Student: What stands out at this site on the bacterial TetR/AcrR family transcriptional regulator is an arginine that both helices of our minibinder touch. The target is: MSPKQQRGEATVELLLSTALRVYAESGQEGFTVTAVTTASKVSLGSLYHHFGSFDGLAAALYIRCLERLFDEMTAALERSRTARTGVRALVLAYLRFTQEHRDAALFLHASAYSGYLAARAEQIRAAKAARMAVIGAWMRPRMERGEIAPVPGPMVEVLVMGPVAEAARRWLSDTYDLDLAEAARVLPESIWRSLRPEPPGPSGTGGATDGGD

The starting binder is: MITRESIVKGFLKHIRNAIKEIKKILDDSDGEDDEEDREAKIRAVLKKLRNTAEFYIVVLEDEEEIEEEDEEEER

A model of the two together, with the target as the first chain:
């Protein structure tokens, strides 16, 4: 890697971390190109060189936060040994991310209808699809083996991520009386139940002999 | 386990932040807030820390159950 590439990468990281801090401290109204250039001490010209526009910086920040979240979720899937423990660990990783990285989680959830992300909607959609594809690749062989109920591809994100993302969004907004501890008690098993394969027909064992409680 | 240690380290960050917040409230002795206001701010920090602690207790218990189920699958 050339020295020029190293300086450029360092500037990108500084701008992204500064932008997130500005958003976390000042909210949507204070999230401006001037606030970021002032706090980072990086010139406007340099910011535009790396990101093309403030919209480009915001999209790159969104994708970086998305990467952080999905890296934790996929690591949780990789550590698990069963479909049930994988789904539960994934949901817990989302909730842990929300608790431990509130600023990144807030940016991911609260900025959805902002003008600066709308300008880069296709880039953001593609980045999200790519990360969801990794989770889908974990799920697909388990669906084929009957360990997870068949879920149409477009519904994977809705069924797996939807409930936990909504719980996180409500907790982050402070306008709902939602307890993240209660979400952690309820959602991992509830989301697993939505994906759990249907028991064999009447010739199988009846009853309530699921593995434990 | 490495995962449970990571969870505990996550909680330690929240303890540090709570200490910083309480110190800031106590150090703001310029008289802008009366004593009742400062006590209310400290109480809010303590409640937030309590709720955070409850979350980490639940996550640690869930992770233990996950590890136990995974170990049983290996048998």
């Amino acid at each position: 890697m050339s020295p020029k590439q190293q300086r450029g990468e360092a500037t990108v990281e500084l701008l992204l971390s500064t932008a997130l801090r500005v958003y976390a401290e000042s909210g949507q109204e204070g999230f401006t190109v001037t606030a970021v250039t002032t706090a980072s001490k990086v010139s406007l010209g340099s910011l535009y060189h790396h990101f093309g526009s403030f919209d480009g910086l915001a999209a790159a920040l969104y994708i970086r936060c998305l990467e952080r979240l999905f890296d934790e979720m996929t690591a949780a899937l990789e550590r698990s040994r069963t479909a049930r423990t994988g789904v539960r660990a994934l949901v817990l990783a989302y909730l842990r991310f929300t608790q431990e990285h509130r600023d990144a989680a807030l940016f991911l959830h609260a900025s959805a209808y902002s003008g600066y992300l709308a300008a880069r909607a296709e880039q953001i959609r593609a980045a999200k699809a790519a990360r969801m594809a990794v989770i889908g690749a974990w799920m697909r062989p388990r669906m084929e083996r009957g360990e997870i109920a068949p879920v149409p591809g477009p519904m994977v994100e809705v069924l797996v991520m939807g409930p936990v993302a909504e719980a996180a969004r409500r907790w982050l907004s402070d306008t709902y009386d939602l307890d993240l501890a209660e979400a952690a008690r309820v959602l991992p098993e509830s989301i697993w139940r939505s994906l759990r394969p249907e028991p064999p027909g009447p010739s199988g064992t009846g009853g309530a002999t699921d593995g434990g409680d | 386990m490495i995962t449970r240690e990571s969870i505990v380290k996550g909680f330690l960050k929240h303890i540090r932040n709570a200490i910083k917040e309480i110190k800031k409230i106590l150090d703001d002795s310029d008289g802008e807030d009366d004593e009742e206001d400062r006590e209310a701010k400290i109480r809010a920090v303590l409640k937030k820390l309590r709720n955070t602690a409850e979350f980490y207790i639940v996550v640690l218990e869930d992770e233990e159950e996950i590890e136990e189920e995974d170990e049983e699958e290996e048998r």

Tutor: That is the target's R96. Binder helix 1 reaches it, while helix 2 runs along a surface stretching from target R81 to R185. Every structure and binding outcome here is computed, not measured.

Student: Take the binder swaps E54I and F55E. E54 touches target A181 and forms a salt bridge with R185; F55 nestles among L95, R96, Q99, L180, A181 and A184.

Tutor: That variant is predicted to bind far worse, and no reliable pose emerges. Putting a charge in that largely nonpolar pocket is the likely problem, though E54I may contribute.

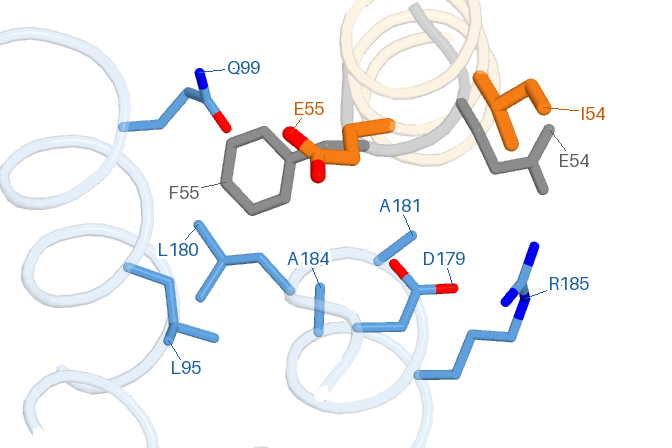
F55E and E54I laid onto the earlier pose near target L95, L180, A181 and R185, with old side chains gray, new ones orange and target residues blue. In every panel, a dashed line is a polar contact in that particular model; only those that persist from model to model count as bonds in the text.

Student: What about Y56S with D70W? Y56 lies against target Q99 and hydrogen-bonds to E100. D70 sits by S80, bonding to T85 and the R81 backbone.

Tutor: The calculation strongly disfavors it, and the pose shifts. S56 has no lasting contact, while W70 leans on R79 and R81 and bonds to the R79 backbone. Losing both sets of hydrogen bonds probably unseats helix 2.

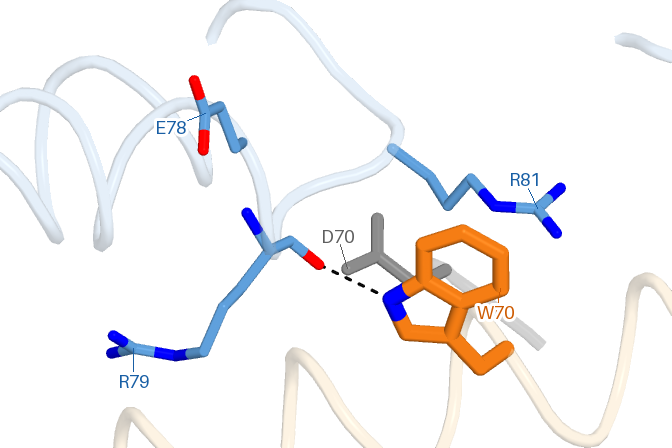
D70W near target E78, R79 and R81, with the old binder laid onto the new pose.

Student: And S6Y with H14D, on helix 1? S6 hydrogen-bonds to target R96, and H14 rests on Q99, bonding to its backbone.

Tutor: It underperforms in silico. Y6 only lies against R96, and D14 bonds to Q99 without the ring's packing. An acid near target E100 may also be unwelcome.

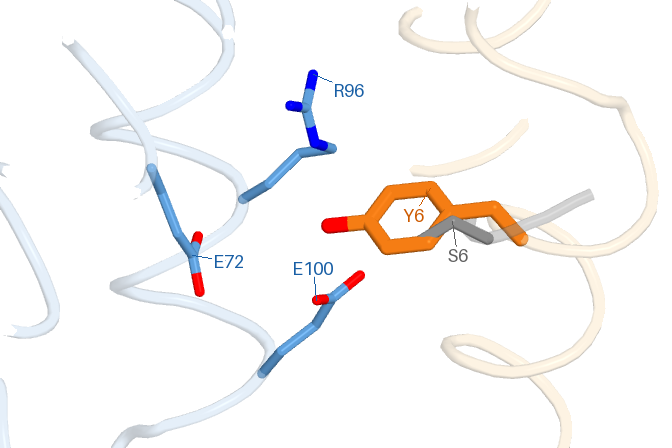
S6Y with target E72, R96 and E100.

Student: Suppose we try I7F and V58I. I7 touches target R96, and V58 sits against A184 and R185.

Tutor: Those are predicted to weaken binding. F7 additionally reaches E100 and I58 reaches A181, but binder T3 and S6 lose their hydrogen bonds to R79 and R96. The added bulk may displace helix 1.

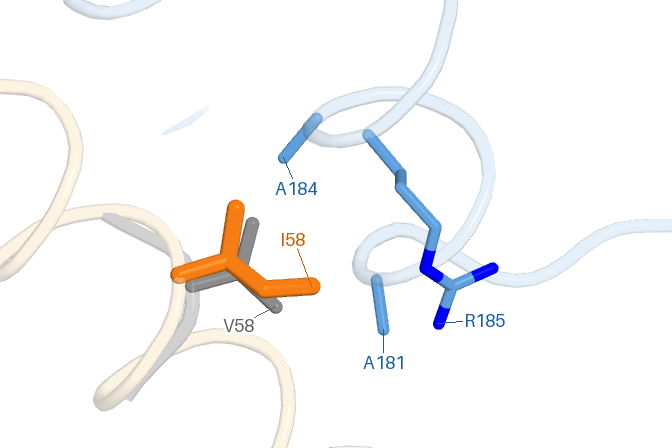
V58I with target A181, A184 and R185.

Student: How do K13N and E73P fare? K13 grazes target E100, and E73 rests on T82.

Tutor: The variant is predicted to bind worse. Neither new residue keeps a contact, and binder E74 loses its salt bridge with R81. Proline lacks a backbone NH, so it may distort the end of helix 2.

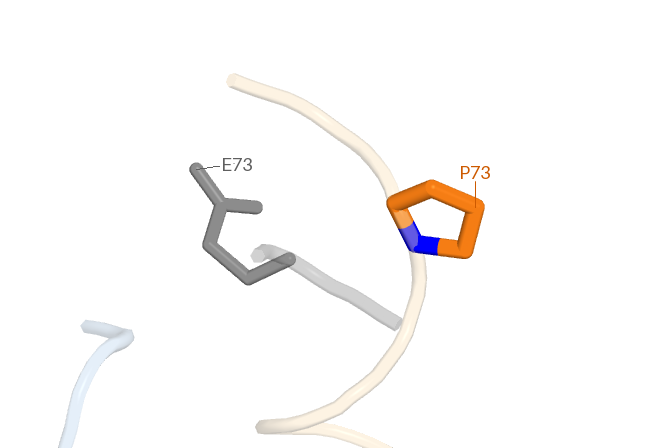
E73P, with the old binder laid onto the new pose and no target residue close enough to draw.

Student: Consider Y56F and E69S. Y56 has its hydrogen bond to target E100, and E69 pairs with R84 and touches T85.

Tutor: This underperforms badly in silico, with no trustworthy pose. Phenylalanine lacks the hydroxyl, and serine lacks the charge and reach. Both variants without that tyrosine fare poorly, suggesting it matters, but each has a second swap.

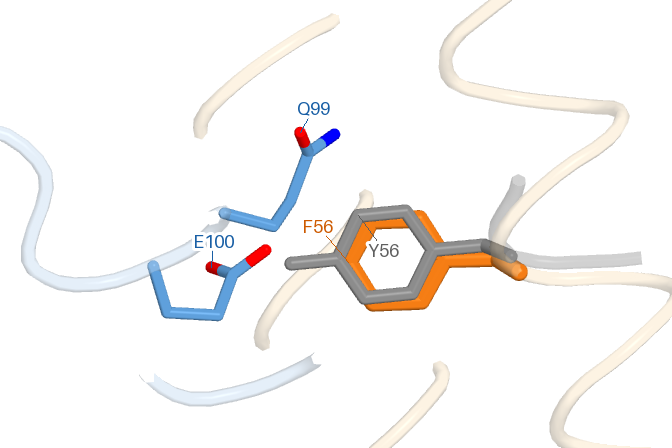
Y56F with target Q99 and E100.

Student: What of I2L with H14Q? I2 has no regular target contact, and H14 bonds to the Q99 backbone.

Tutor: The calculation favors it, so it becomes the baseline. L2 stays clear of the target, and Q14 merely brushes Q99 and E100. Elsewhere, the binder's S6 backbone bonds to R96, E69 bonds to T82 and E73 meets R81. The gain may come from a subtle reseating.

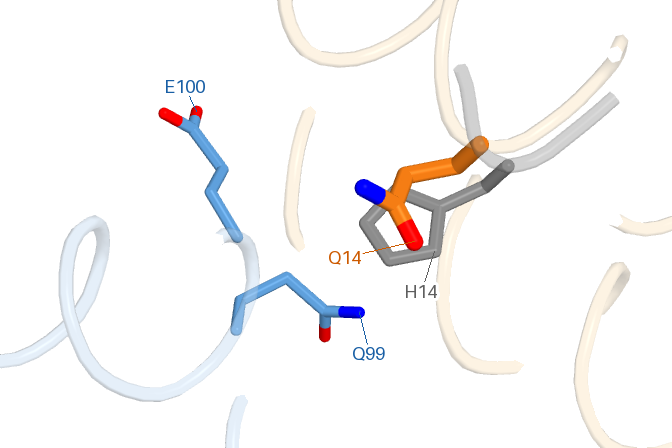
H14Q with target Q99 and E100.

Student: Then E54K and E74A? E54 touches target A181 and pairs with R185, but also lies near D179. E74 rests on R81 in a salt bridge.

Tutor: They are predicted to strengthen binding, and both carry forward. K54 only skims A181 and A74 still touches R81, so the salt bridges are gone. Relieving the repulsion from D179 is a plausible reason, though neither swap is isolated.

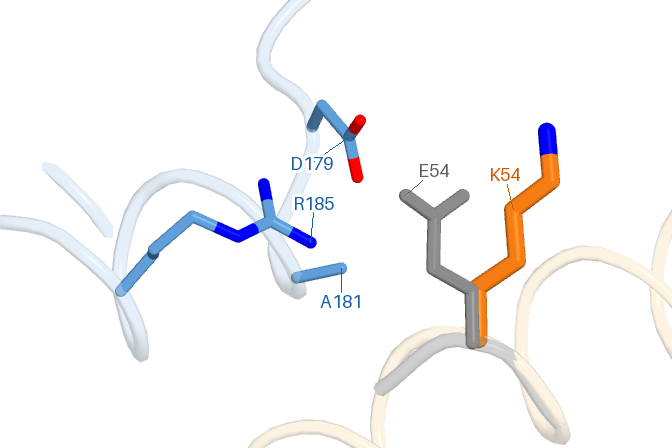
E54K with target D179, A181 and R185.

Student: How about A40E and D70N? A40 is off the interface, and D70 bonds to target T85 and the R81 backbone.

Tutor: Predicted binding is about the same, so the baseline stays. E40 makes no contact, and N70 keeps what aspartate had. Shape and hydrogen bonding seem to matter more than charge there.

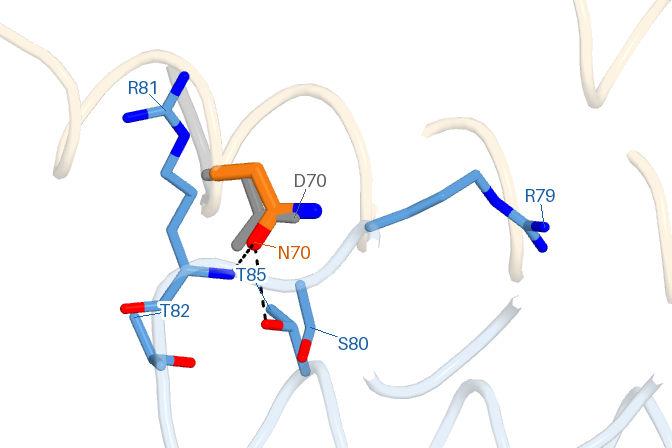
D70N with target R79, S80, R81, T82 and T85.

Student: Take V58F with E65H. V58 sits against target A184 and R185, and E65 forms a salt bridge with R88.

Tutor: The pair is predicted to bind much worse. F58 contacts A181 and R185 but loses A184, and H65 has no stable partner. The ring may be too large for valine's place, although the lost salt bridge could count too.

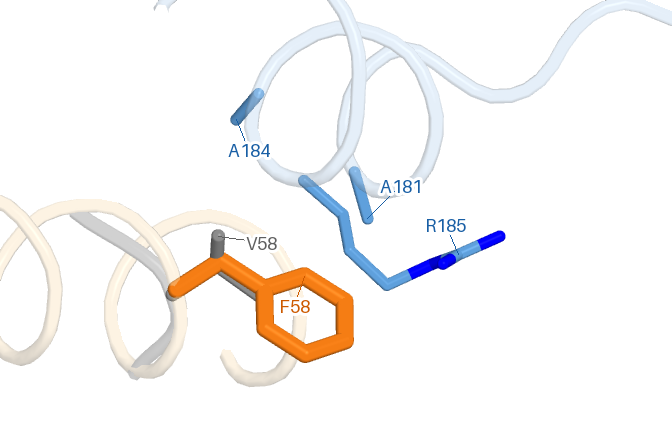
V58F with target A181, A184 and R185.

Student: What happens with K54E and D70E? K54 skims target A181, and D70 is tucked against S80, R81 and T85.

Tutor: That is heavily disfavored by the calculation. E54 regains A181 and the R185 salt bridge, and E70 keeps aspartate's contacts, but binder I66, E69 and E73 each lose a contact. The longer side chain may nudge helix 2, and an acid back near D179 may add to the cost.

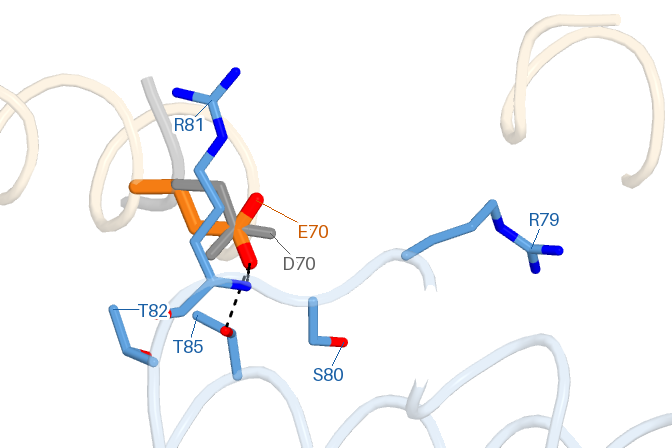
D70E with target R79, S80, R81, T82 and T85.

Student: And M1S with D62E? M1 has no settled target contact, while D62 pairs with R88 and touches L92.

Tutor: This variant outperforms the baseline in silico and replaces it. S1 stays free, E62 keeps the same partners, and binder E69 and E73 lose their contacts with T82 and R81, respectively. Glutamate generally suits helices better than aspartate, but the contacts don't explain the gain.

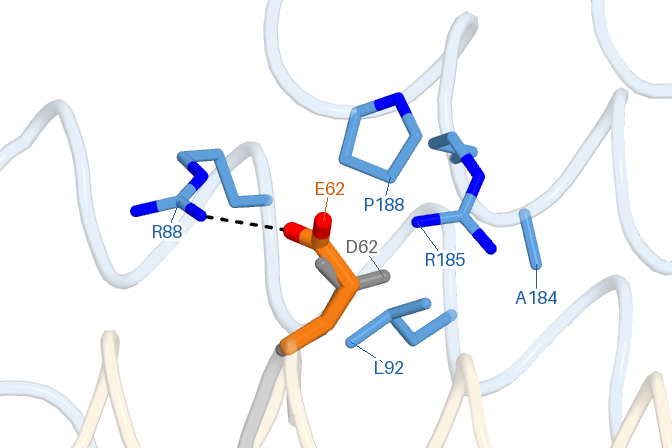
D62E with target R88, L92, A184, R185 and P188.

Student: Suppose we make Q14K and E63K. Q14 brushes target Q99 and E100, and E63 just reaches L92.

Tutor: The calculation disfavors it. K14 rests on Q99 and bonds to its backbone, but K63 lands near the positive R79. That repulsion may explain why binder T3 loses its bond to R79; V59 also leaves R96.

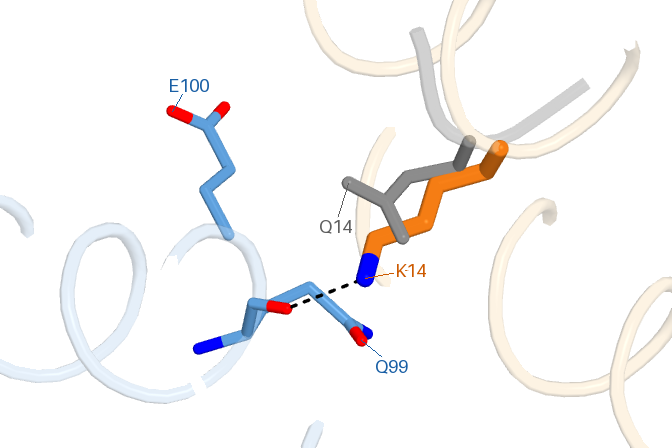
Q14K with target Q99 and E100.

Student: What about E62R and E65R? Both glutamates form salt bridges with target R88, and E62 touches L92.

Tutor: Predicted binding hardly changes, and the baseline holds. R62 lies against L92 and R185 despite the latter's like charge, and R65 grazes R88. Binder E63 gains a salt bridge with R79, which may compensate. The R88 pairings look dispensable, which casts more suspicion on V58F earlier.

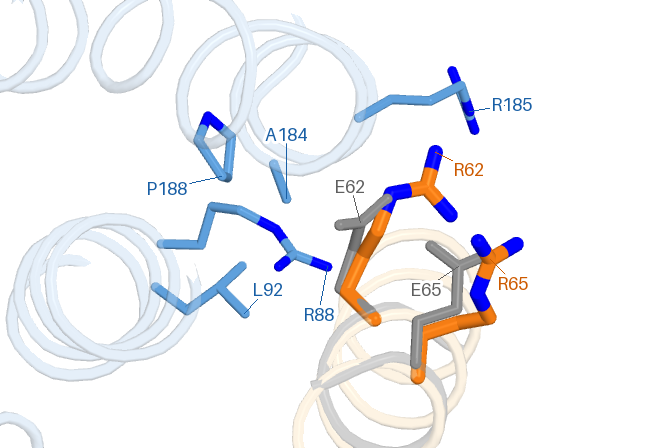
E62R and E65R with target R88, L92, A184, R185 and P188.

Student: How does T3Q do with E62W? T3 touches and hydrogen-bonds to target R79, and E62 contacts R88 and L92.

Tutor: It comes out level in silico, so neither is kept. Q3 preserves the R79 contacts. W62 spreads over R88, L92, P188 and E189 and bonds to the A184 backbone, while E65 loses its salt bridge. Added packing perhaps offsets the lost charge pairs.

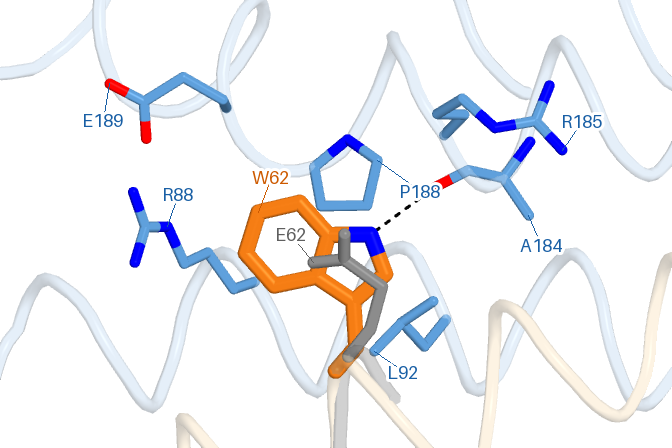
E62W with target R88, L92, A184, R185, P188 and E189.

Student: Consider I7L with T52S. I7 lies against target R96, and T52 hardly reaches Q99.

Tutor: These are predicted to weaken binding. L7 still touches R96, and S52 and Q14 both bond to Q99, but T3 loses its bond to R79. That also happened in the I7F variant, so isoleucine's shape may help position helix 1.

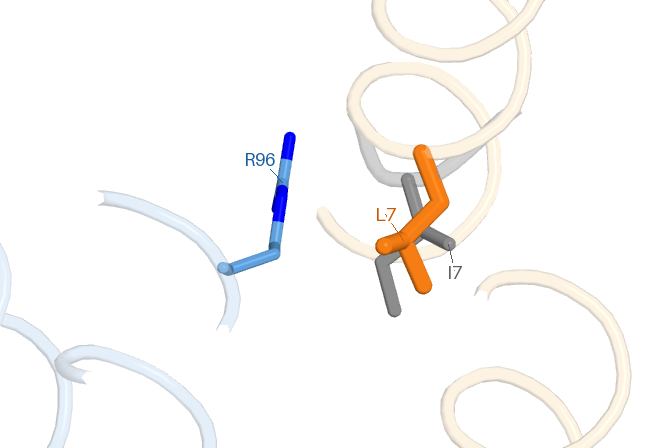
I7L with target R96.

Student: And E69F with A74S? E69 pairs with target R84 and R88 and touches T85, while A74 rests on R81.

Tutor: The variant underperforms in silico. F69 only leans on R84, while S74 adds a hydrogen bond to R81. That probably cannot repay the lost salt bridges.

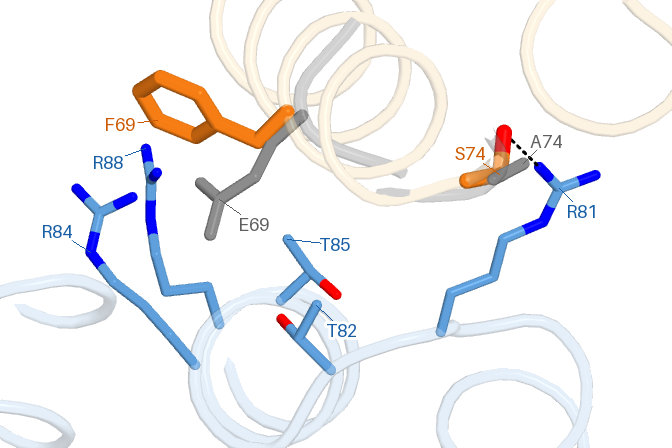
E69F and A74S with target R81, T82, R84, T85 and R88.

Student: Which design is best overall?

Tutor: The one carrying M1S, I2L, H14Q, E54K, D62E and E74A. It is predicted to bind far better than the start, with a confidently modelled interface in which K54 forms a salt bridge with target D179. Its sequence is: SLTRESIVKGFLKQIRNAIKEIKKILDDSDGEDDEEDREAKIRAVLKKLRNTAKFYIVVLEEEEEIEEEDEEEAR

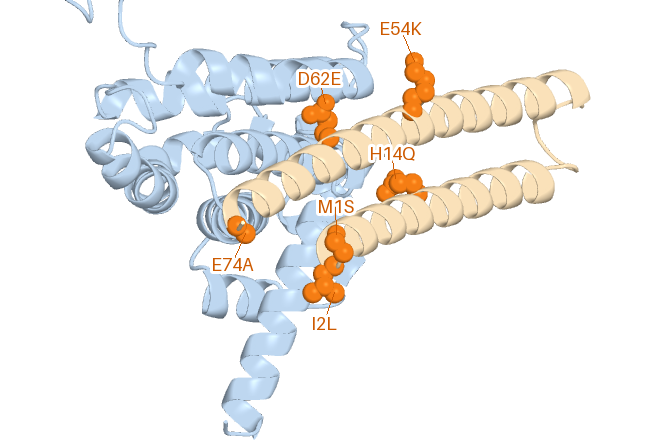
The final complex, with the target pale blue, the binder pale orange and side chains that differ from the start as orange spheres.

Student: So what does this target want from a binder?

Tutor: Since the swaps come in pairs, single positions remain inferences. The predictions favor an aromatic F55 in the pocket around target L95 and L180, Y56 bonding to E100, a compact V58 against A184, and lysine at 54 near D179. Further along helix 2, they favor E69 beside R84 and R88, and a short hydrogen-bonding aspartate or asparagine at 70. Binder V59 and I66 supply packing but are never varied.

On helix 1, they favor S6 and I7 against target R96, threonine or glutamine at 3 bonding to R79, and a neutral glutamine at 14. Position 62 tolerates very different long side chains. The predictions argue against a charge at 55, extra bulk at 58 or 70, lysine at 63 near R79, and proline at 73.